Student: The target is a carboxymuconolactone decarboxylase family protein, with this sequence: MKESKVPIKHYQELSKRFPEVLSAVENLGSAIRQAGPIPEKTAELIQLAGAAAAQLEGSVHSHTRRAVKAGATREEIYQTLLLLISTIGFPQVSAAIMWSQDILNREKKKK

The starting minibinder has this sequence: NDKPDLLILFADFLSTSVRLDGALEAGDKSPEALARMRGWFRAIQEIRGKVRRRIKQTKGKEQEGFKILLAFVNSGLADFRAQLKAAENS

Modelled complex:
């Protein structure tokens, strides 16, 4: 019997009902980032690329924010996403850049 | 930034193109929607101007990158001009 975890709508409903599972996943991600040699900024850019490839707008927002907090520049964020063109194509990369700008343009206003 | 690099201009072109394409797909022909579409079209024209200036300021592989972007921008503008004209006339 197939698990009902595959559809994105069902996953979001489970996350609202089971916040402790979401916390455990986030804690695992943090543990992995701290355990290895990849700097925090680079790890967040890798995660940003994954979110873009999966077309997860909220995850693109989150990892853009975390990458900026870890010191990533606008150029580094754009380079990360533009590198994906050969892998996931122009439409998916263009959407991800637009979503990253939801964060980057807000950070611009804080200065 | 007076001398935006290839990464910035390319990203701005792609994101602005997604916004304009989405608006054209939505089919909203209200004056407000058409004004936004024209605004995004003008923004892409401004990117073209910046890319042309960067071509004059650069050489070698950097210049090649800007020339490649210019080709994408020119193709996009031609396509969007036709679509925007059709939206205005329907």

All structures and binding changes here are computed predictions, not lab measurements.

The first design changes D to S at position 5, in a binder loop where the aspartate lies near the target's E75. Relative to the start, would that be expected to raise or lower binding?

Tutor: Raise it, most likely. S5 forms a hydrogen bond with the target's E75, so the gain probably comes from replacing repulsion between negative charges with a favorable polar contact. This becomes the working design, the best so far and the base for further edits.

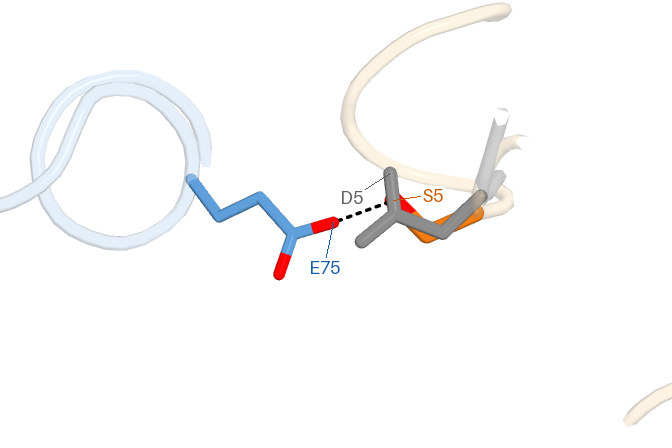
D to S at binder position 5 beside target E75, with the old side chain gray, the new one orange and target residues blue. In every panel, a dashed line is a polar contact in that particular model; the text counts only contacts that most of the models share.

Student: The binder's R19, in helix 1, rests against target M98 and hydrogen-bonds to Q101. Is predicted binding lost with R to V at position 19?

Tutor: Yes, it declines. Valine only grazes the target's M98 and cannot hydrogen-bond to Q101, which suggests that it lacks the reach and polar tip useful here. R19 stays.

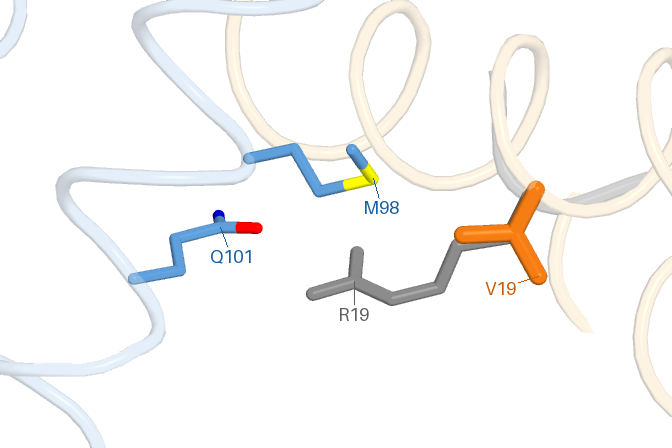
R to V at binder position 19, with target M98 and Q101.

Student: Next come I to Q at position 8 and L to N at position 14, both in helix 1. I8 touches target R74, E75 and Y78, and L14 touches target F90, S94 and I97. Is this design predicted to be the better binder?

Tutor: No, predicted far worse. It has no reliable placement on the target, so its contacts cannot be read. Making both hydrophobic side chains polar plausibly spoils their packing, though this design cannot apportion the blame. Neither edit is kept.

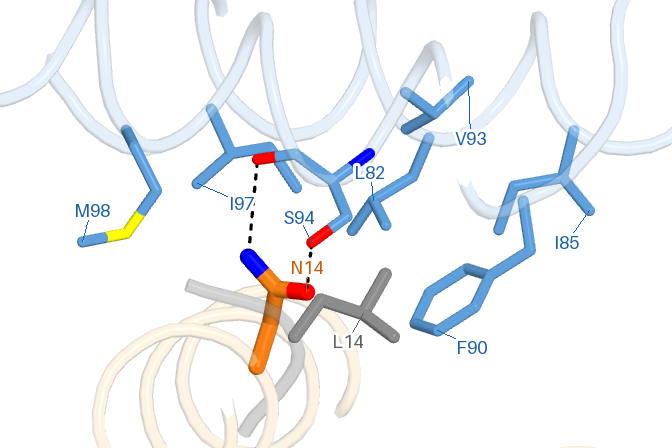
L to N at binder position 14, with target residues including F90, S94 and I97.

Student: Take V to L at position 18 with F to M at position 72. V18 lies against target S94 and M98, while F72, in binder helix 3, meets target F90. Would the pair be expected to raise or lower binding?

Tutor: Raise it, most likely. L18 keeps valine's contacts and adds target A95, and M72 still meets target F90, although binder L7 loses touch with target E75. Leucine's longer reach may help, but either edit could be responsible. Both enter the working design.

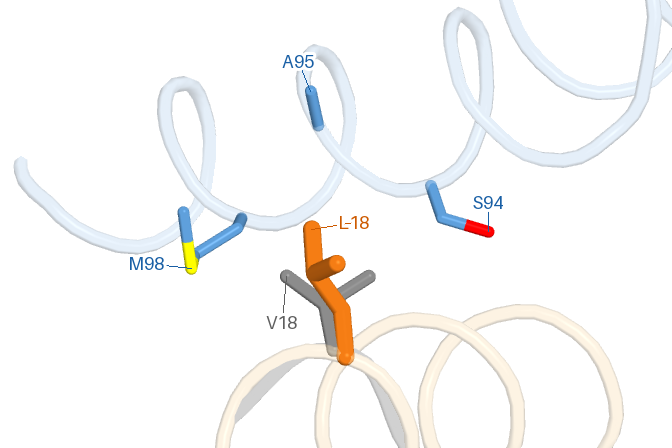
V to L at binder position 18, with target S94, A95 and M98.

Student: In helix 1, the binder's A11 sits against target Y78 and I97. Is predicted binding lost with A to I at position 11?

Tutor: Yes, it falls sharply, and no dependable bound arrangement emerges. Alanine probably fits where the helices come very close, so a bulky, branched side chain would force them apart. A11 stays.

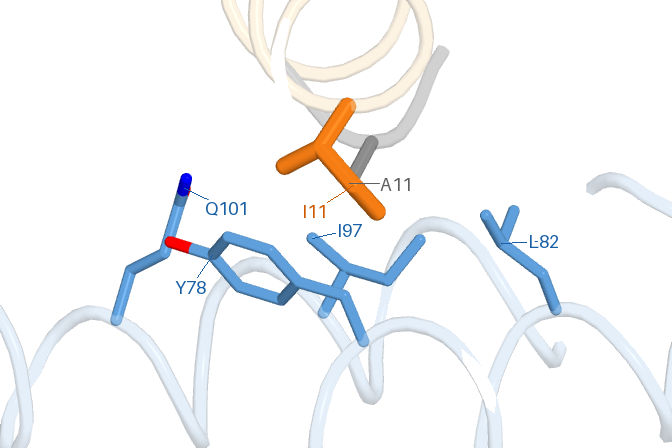
A to I at binder position 11, with target Y78, L82, I97 and Q101.

Student: What about L to Y at position 18, where leucine covers target S94, A95 and M98? Is that design predicted to bind better?

Tutor: Yes, predicted better. Y18 touches the same residues. Elsewhere, binder L7 regains target E75, and binder R19 loses its hydrogen bond to target Q101. These contacts don't clearly explain the gain, though the broad ring may cover the patch more fully. Y18 is carried forward.

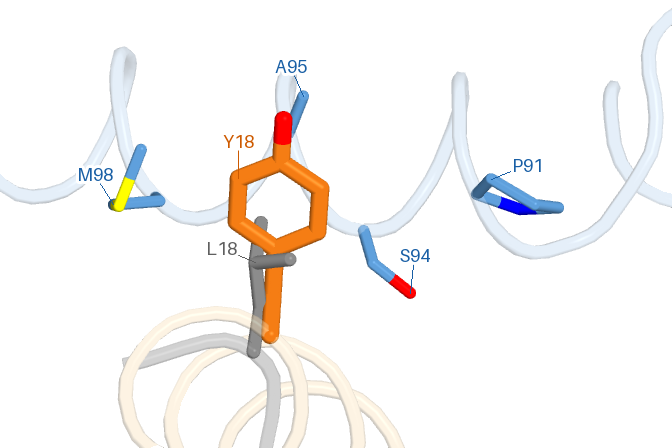
L to Y at binder position 18, with target P91, S94, A95 and M98.

Student: The binder's R19 now just leans on target M98. Relative to the working design, would R to M at position 19 be expected to raise or lower binding?

Tutor: Lower it, most likely. Methionine also leans on the target's M98, so that contact doesn't account for the drop. Since valine also does worse, arginine's charge or polar tip may matter. R19 remains.

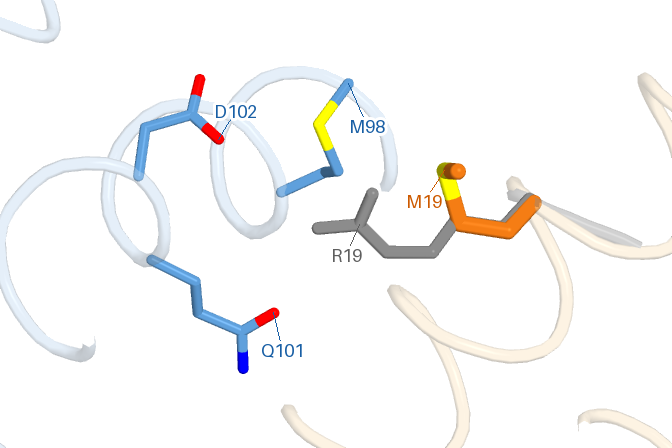
R to M at binder position 19, with target M98, Q101 and D102.

Student: Is predicted binding lost with L to G at position 14, which removes the side chain lying against target F90, S94 and I97?

Tutor: No, it's roughly preserved. The backbone of G14 hydrogen-bonds to target S94, and the binder's F13 now contacts target F90. These may make up for the missing leucine. With no clear gain, the working design keeps L14.

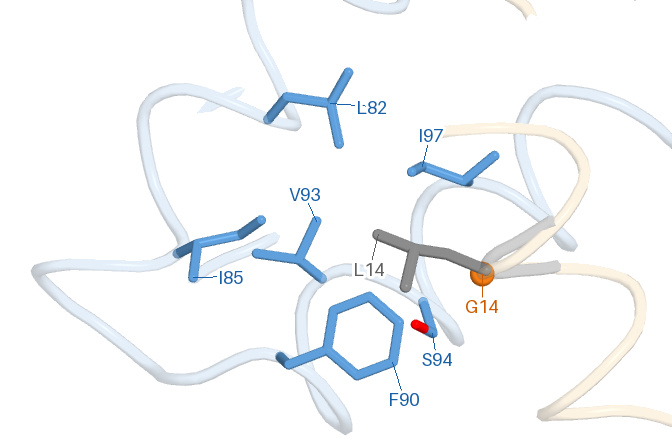
L to G at binder position 14, with target residues including F90, S94 and I97.

Student: Another design pairs L to F at position 14 with Y to L at position 18. L14 meets target F90, S94 and I97, and Y18 meets target S94, A95 and M98. Is it predicted to be the better binder?

Tutor: No, predicted much worse, with no trustworthy model of the complex. Leucine already ranks below tyrosine at position 18, and phenylalanine may add crowding at position 14, although its effect isn't isolated. Both edits are dropped.

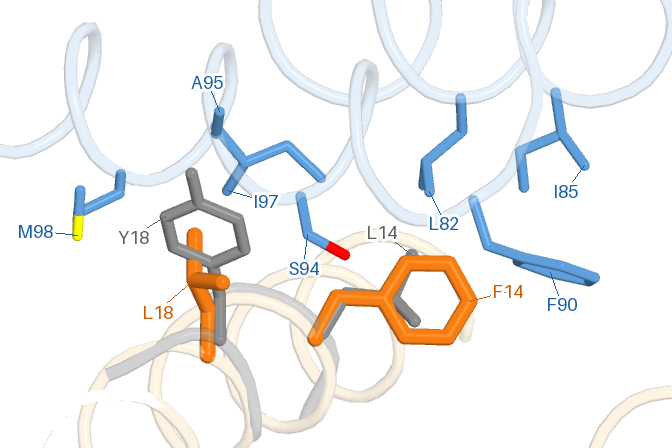
L to F at binder position 14 and Y to L at position 18, with target residues including F90, S94, A95, I97 and M98.

Student: Consider L to S at position 14 with M to Y at position 72. Both old residues touch target F90, and L14 also touches target S94 and I97. Would binding be expected to rise or fall?

Tutor: Fall, most likely. S14 keeps target F90 and S94 but loses I97, Y72 makes no lasting contact, and the binder's F10 also lets go of target F90. Thinner hydrophobic cover around that ring is a plausible cause, from either edit or both. Neither is kept.

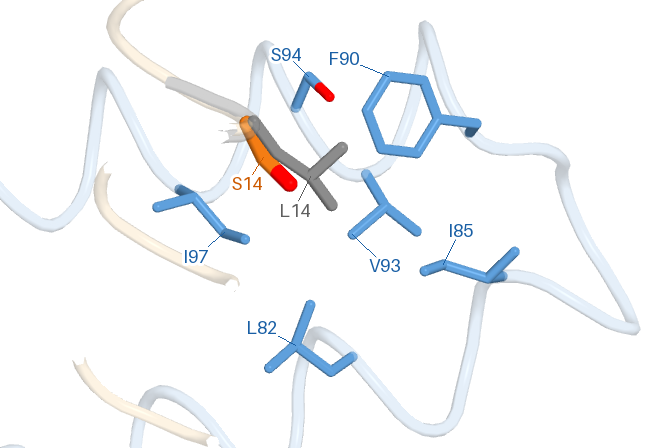
L to S at binder position 14, with target residues including F90, S94 and I97.

Student: The binder's I68, in helix 3, has no consistent contact with the target. Is predicted binding lost with I to L at position 68?

Tutor: No, it stays about level. Leucine doesn't engage the target either, and exchanging similar side chains away from the interface probably changes little. I68 stays.

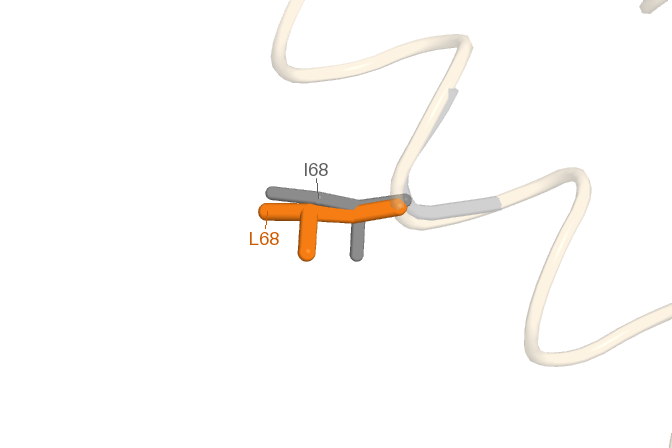
I to L at binder position 68, with no target residue near enough to draw.

Student: Now take I to E at position 8 with R to M at position 19. I8 rests on target R74, E75 and Y78, and R19 on target M98. Is this design predicted to be the better binder?

Tutor: No, predicted far worse. E8 keeps target Y78 but loses the packing on R74 and E75, and brings its negative charge close to E75. M19 still touches target M98. The methionine is unfavorable by itself, and repulsion at position 8 likely deepens the loss. The working design is unchanged.

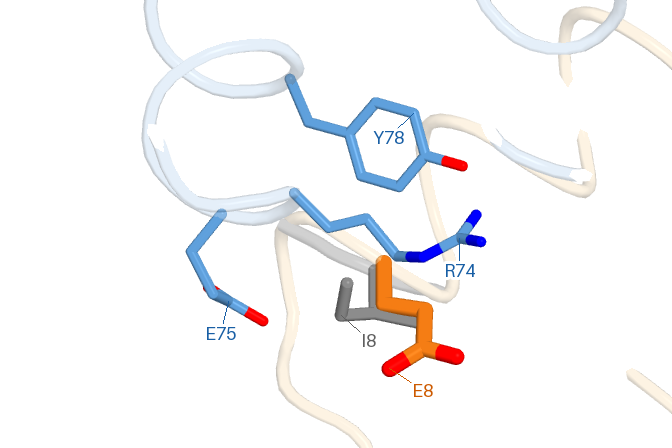
I to E at binder position 8, with target R74, E75 and Y78.

Student: The next design has L to I at position 7 and G to M at position 22, both in helix 1. L7 touches target E75, Q79 and L82, while G22 makes no stable contact. Would these edits be expected to raise or lower binding?

Tutor: Raise it, most likely. I7 adds target Y78 to leucine's contacts, and M22 reaches target M98. The target's Q101 regains its hydrogen bond with binder R19 and loses the one with binder D12. Extra hydrophobic packing at both ends of the contact surface may explain the gain, though neither edit can be credited alone. Both join the working design.

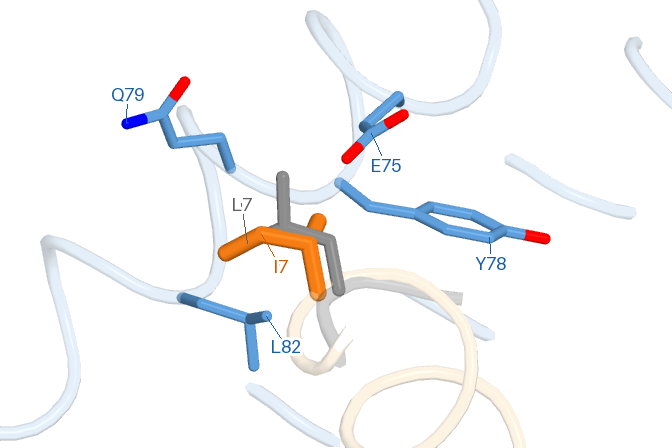
L to I at binder position 7, with target E75, Y78, Q79 and L82.

Student: The binder's L14 still lies against target F90, S94 and I97. Is predicted binding lost with L to N at position 14 on its own?

Tutor: Yes, it declines steeply. N14 retains only target S94. Since glycine is tolerated here, losing leucine's bulk is probably not the whole reason. A polar amide may be costly to bury beside the target's F90 and I97, which cannot replace its hydrogen bonds to water. L14 stays.

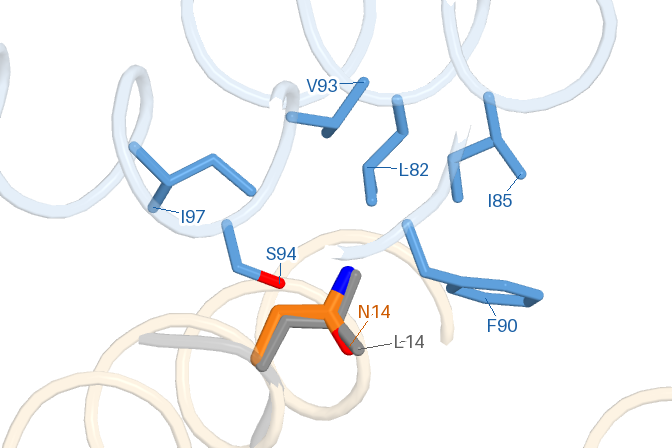
L to N at binder position 14, with target residues including F90, S94 and I97.

Student: What about D to A at position 12 with S to N at position 15, both in helix 1? D12 only brushes target Y78 and Q101, while S15 sits against target I97 and hydrogen-bonds to Q101. Is this design predicted to bind better?

Tutor: No, predicted much worse. A12 has no persistent contact, and N15 keeps the bond to target Q101 but loses I97. A new salt bridge between binder R19 and target D102 doesn't rescue it. Asparagine may fit poorly in serine's space, or the aspartate may matter more than its contacts suggest. Neither edit is kept.

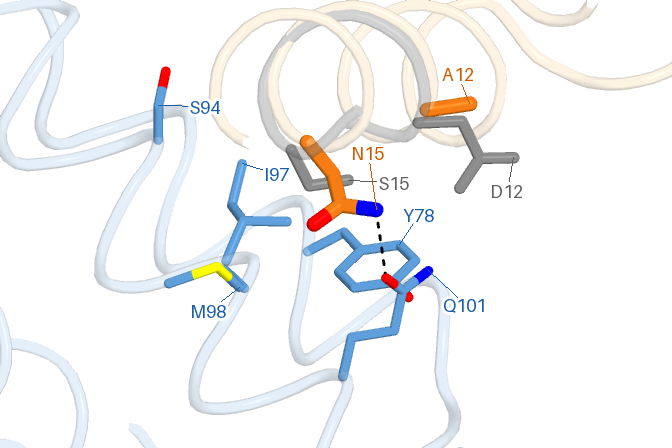
S to N at binder position 15 and D to A at position 12, with target residues including Y78, I97 and Q101.

Student: The binder's I7 contacts target E75, Y78, Q79 and L82. Would I to V at position 7 be expected to raise or lower binding?

Tutor: Neither; it would likely leave binding about the same. V7 touches the same residues, so the smaller branched side chain seems sufficient. I7 stays.

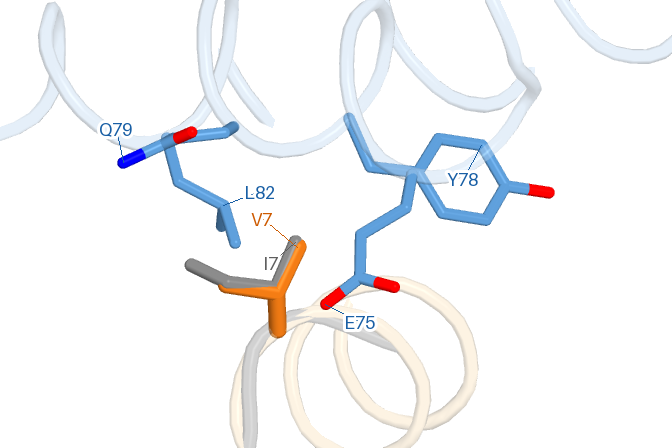
I to V at binder position 7, with target E75, Y78, Q79 and L82.

Student: Which design comes out best overall?

Tutor: The working design, which differs from the start in carrying S5, I7, Y18, M22 and M72. It is predicted to bind far better than the start, and its interface is modelled with confidence. Its sequence is: NDKPSLIILFADFLSTSYRLDMALEAGDKSPEALARMRGWFRAIQEIRGKVRRRIKQTKGKEQEGFKILLAMVNSGLADFRAQLKAAENS

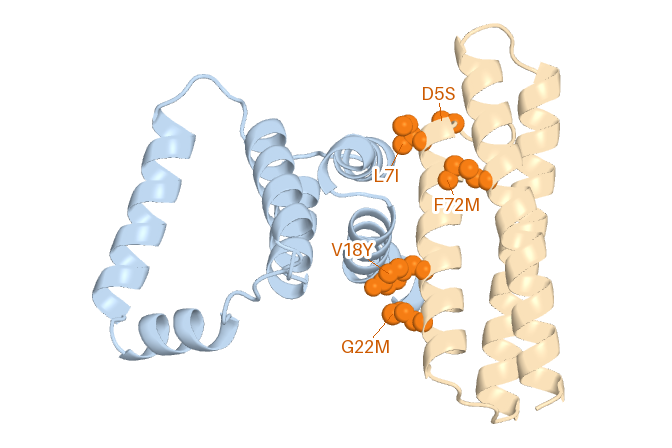
The final complex, with the target pale blue, the binder pale orange and side chains that differ from the start as orange spheres.

Student: So what does this target want from a binder?

Tutor: The predictions favor a largely hydrophobic face on binder helix 1, laid along the target's helices. That means isoleucine or valine at position 7 and isoleucine at 8 around target E75 and Y78, and a small alanine at 11 against target Y78 and I97. Binder F10 and L14 cover target F90, joined by M72 from helix 3, though glycine is tolerated at 14. Tyrosine at 18 suits target S94, A95 and M98, and methionine at 22 may usefully extend that cover.

Among polar residues, they favor a neutral serine at binder position 5 beside target E75, and serine at 15 and arginine at 19 near target Q101. They disfavor negative charge near target E75, bulk at binder position 11, asparagine at 14, and valine or methionine at 19. On the weaker evidence of combined edits, they also argue against polar side chains at 8, serine or phenylalanine at 14, tyrosine at 72, and alanine at 12 together with asparagine at 15.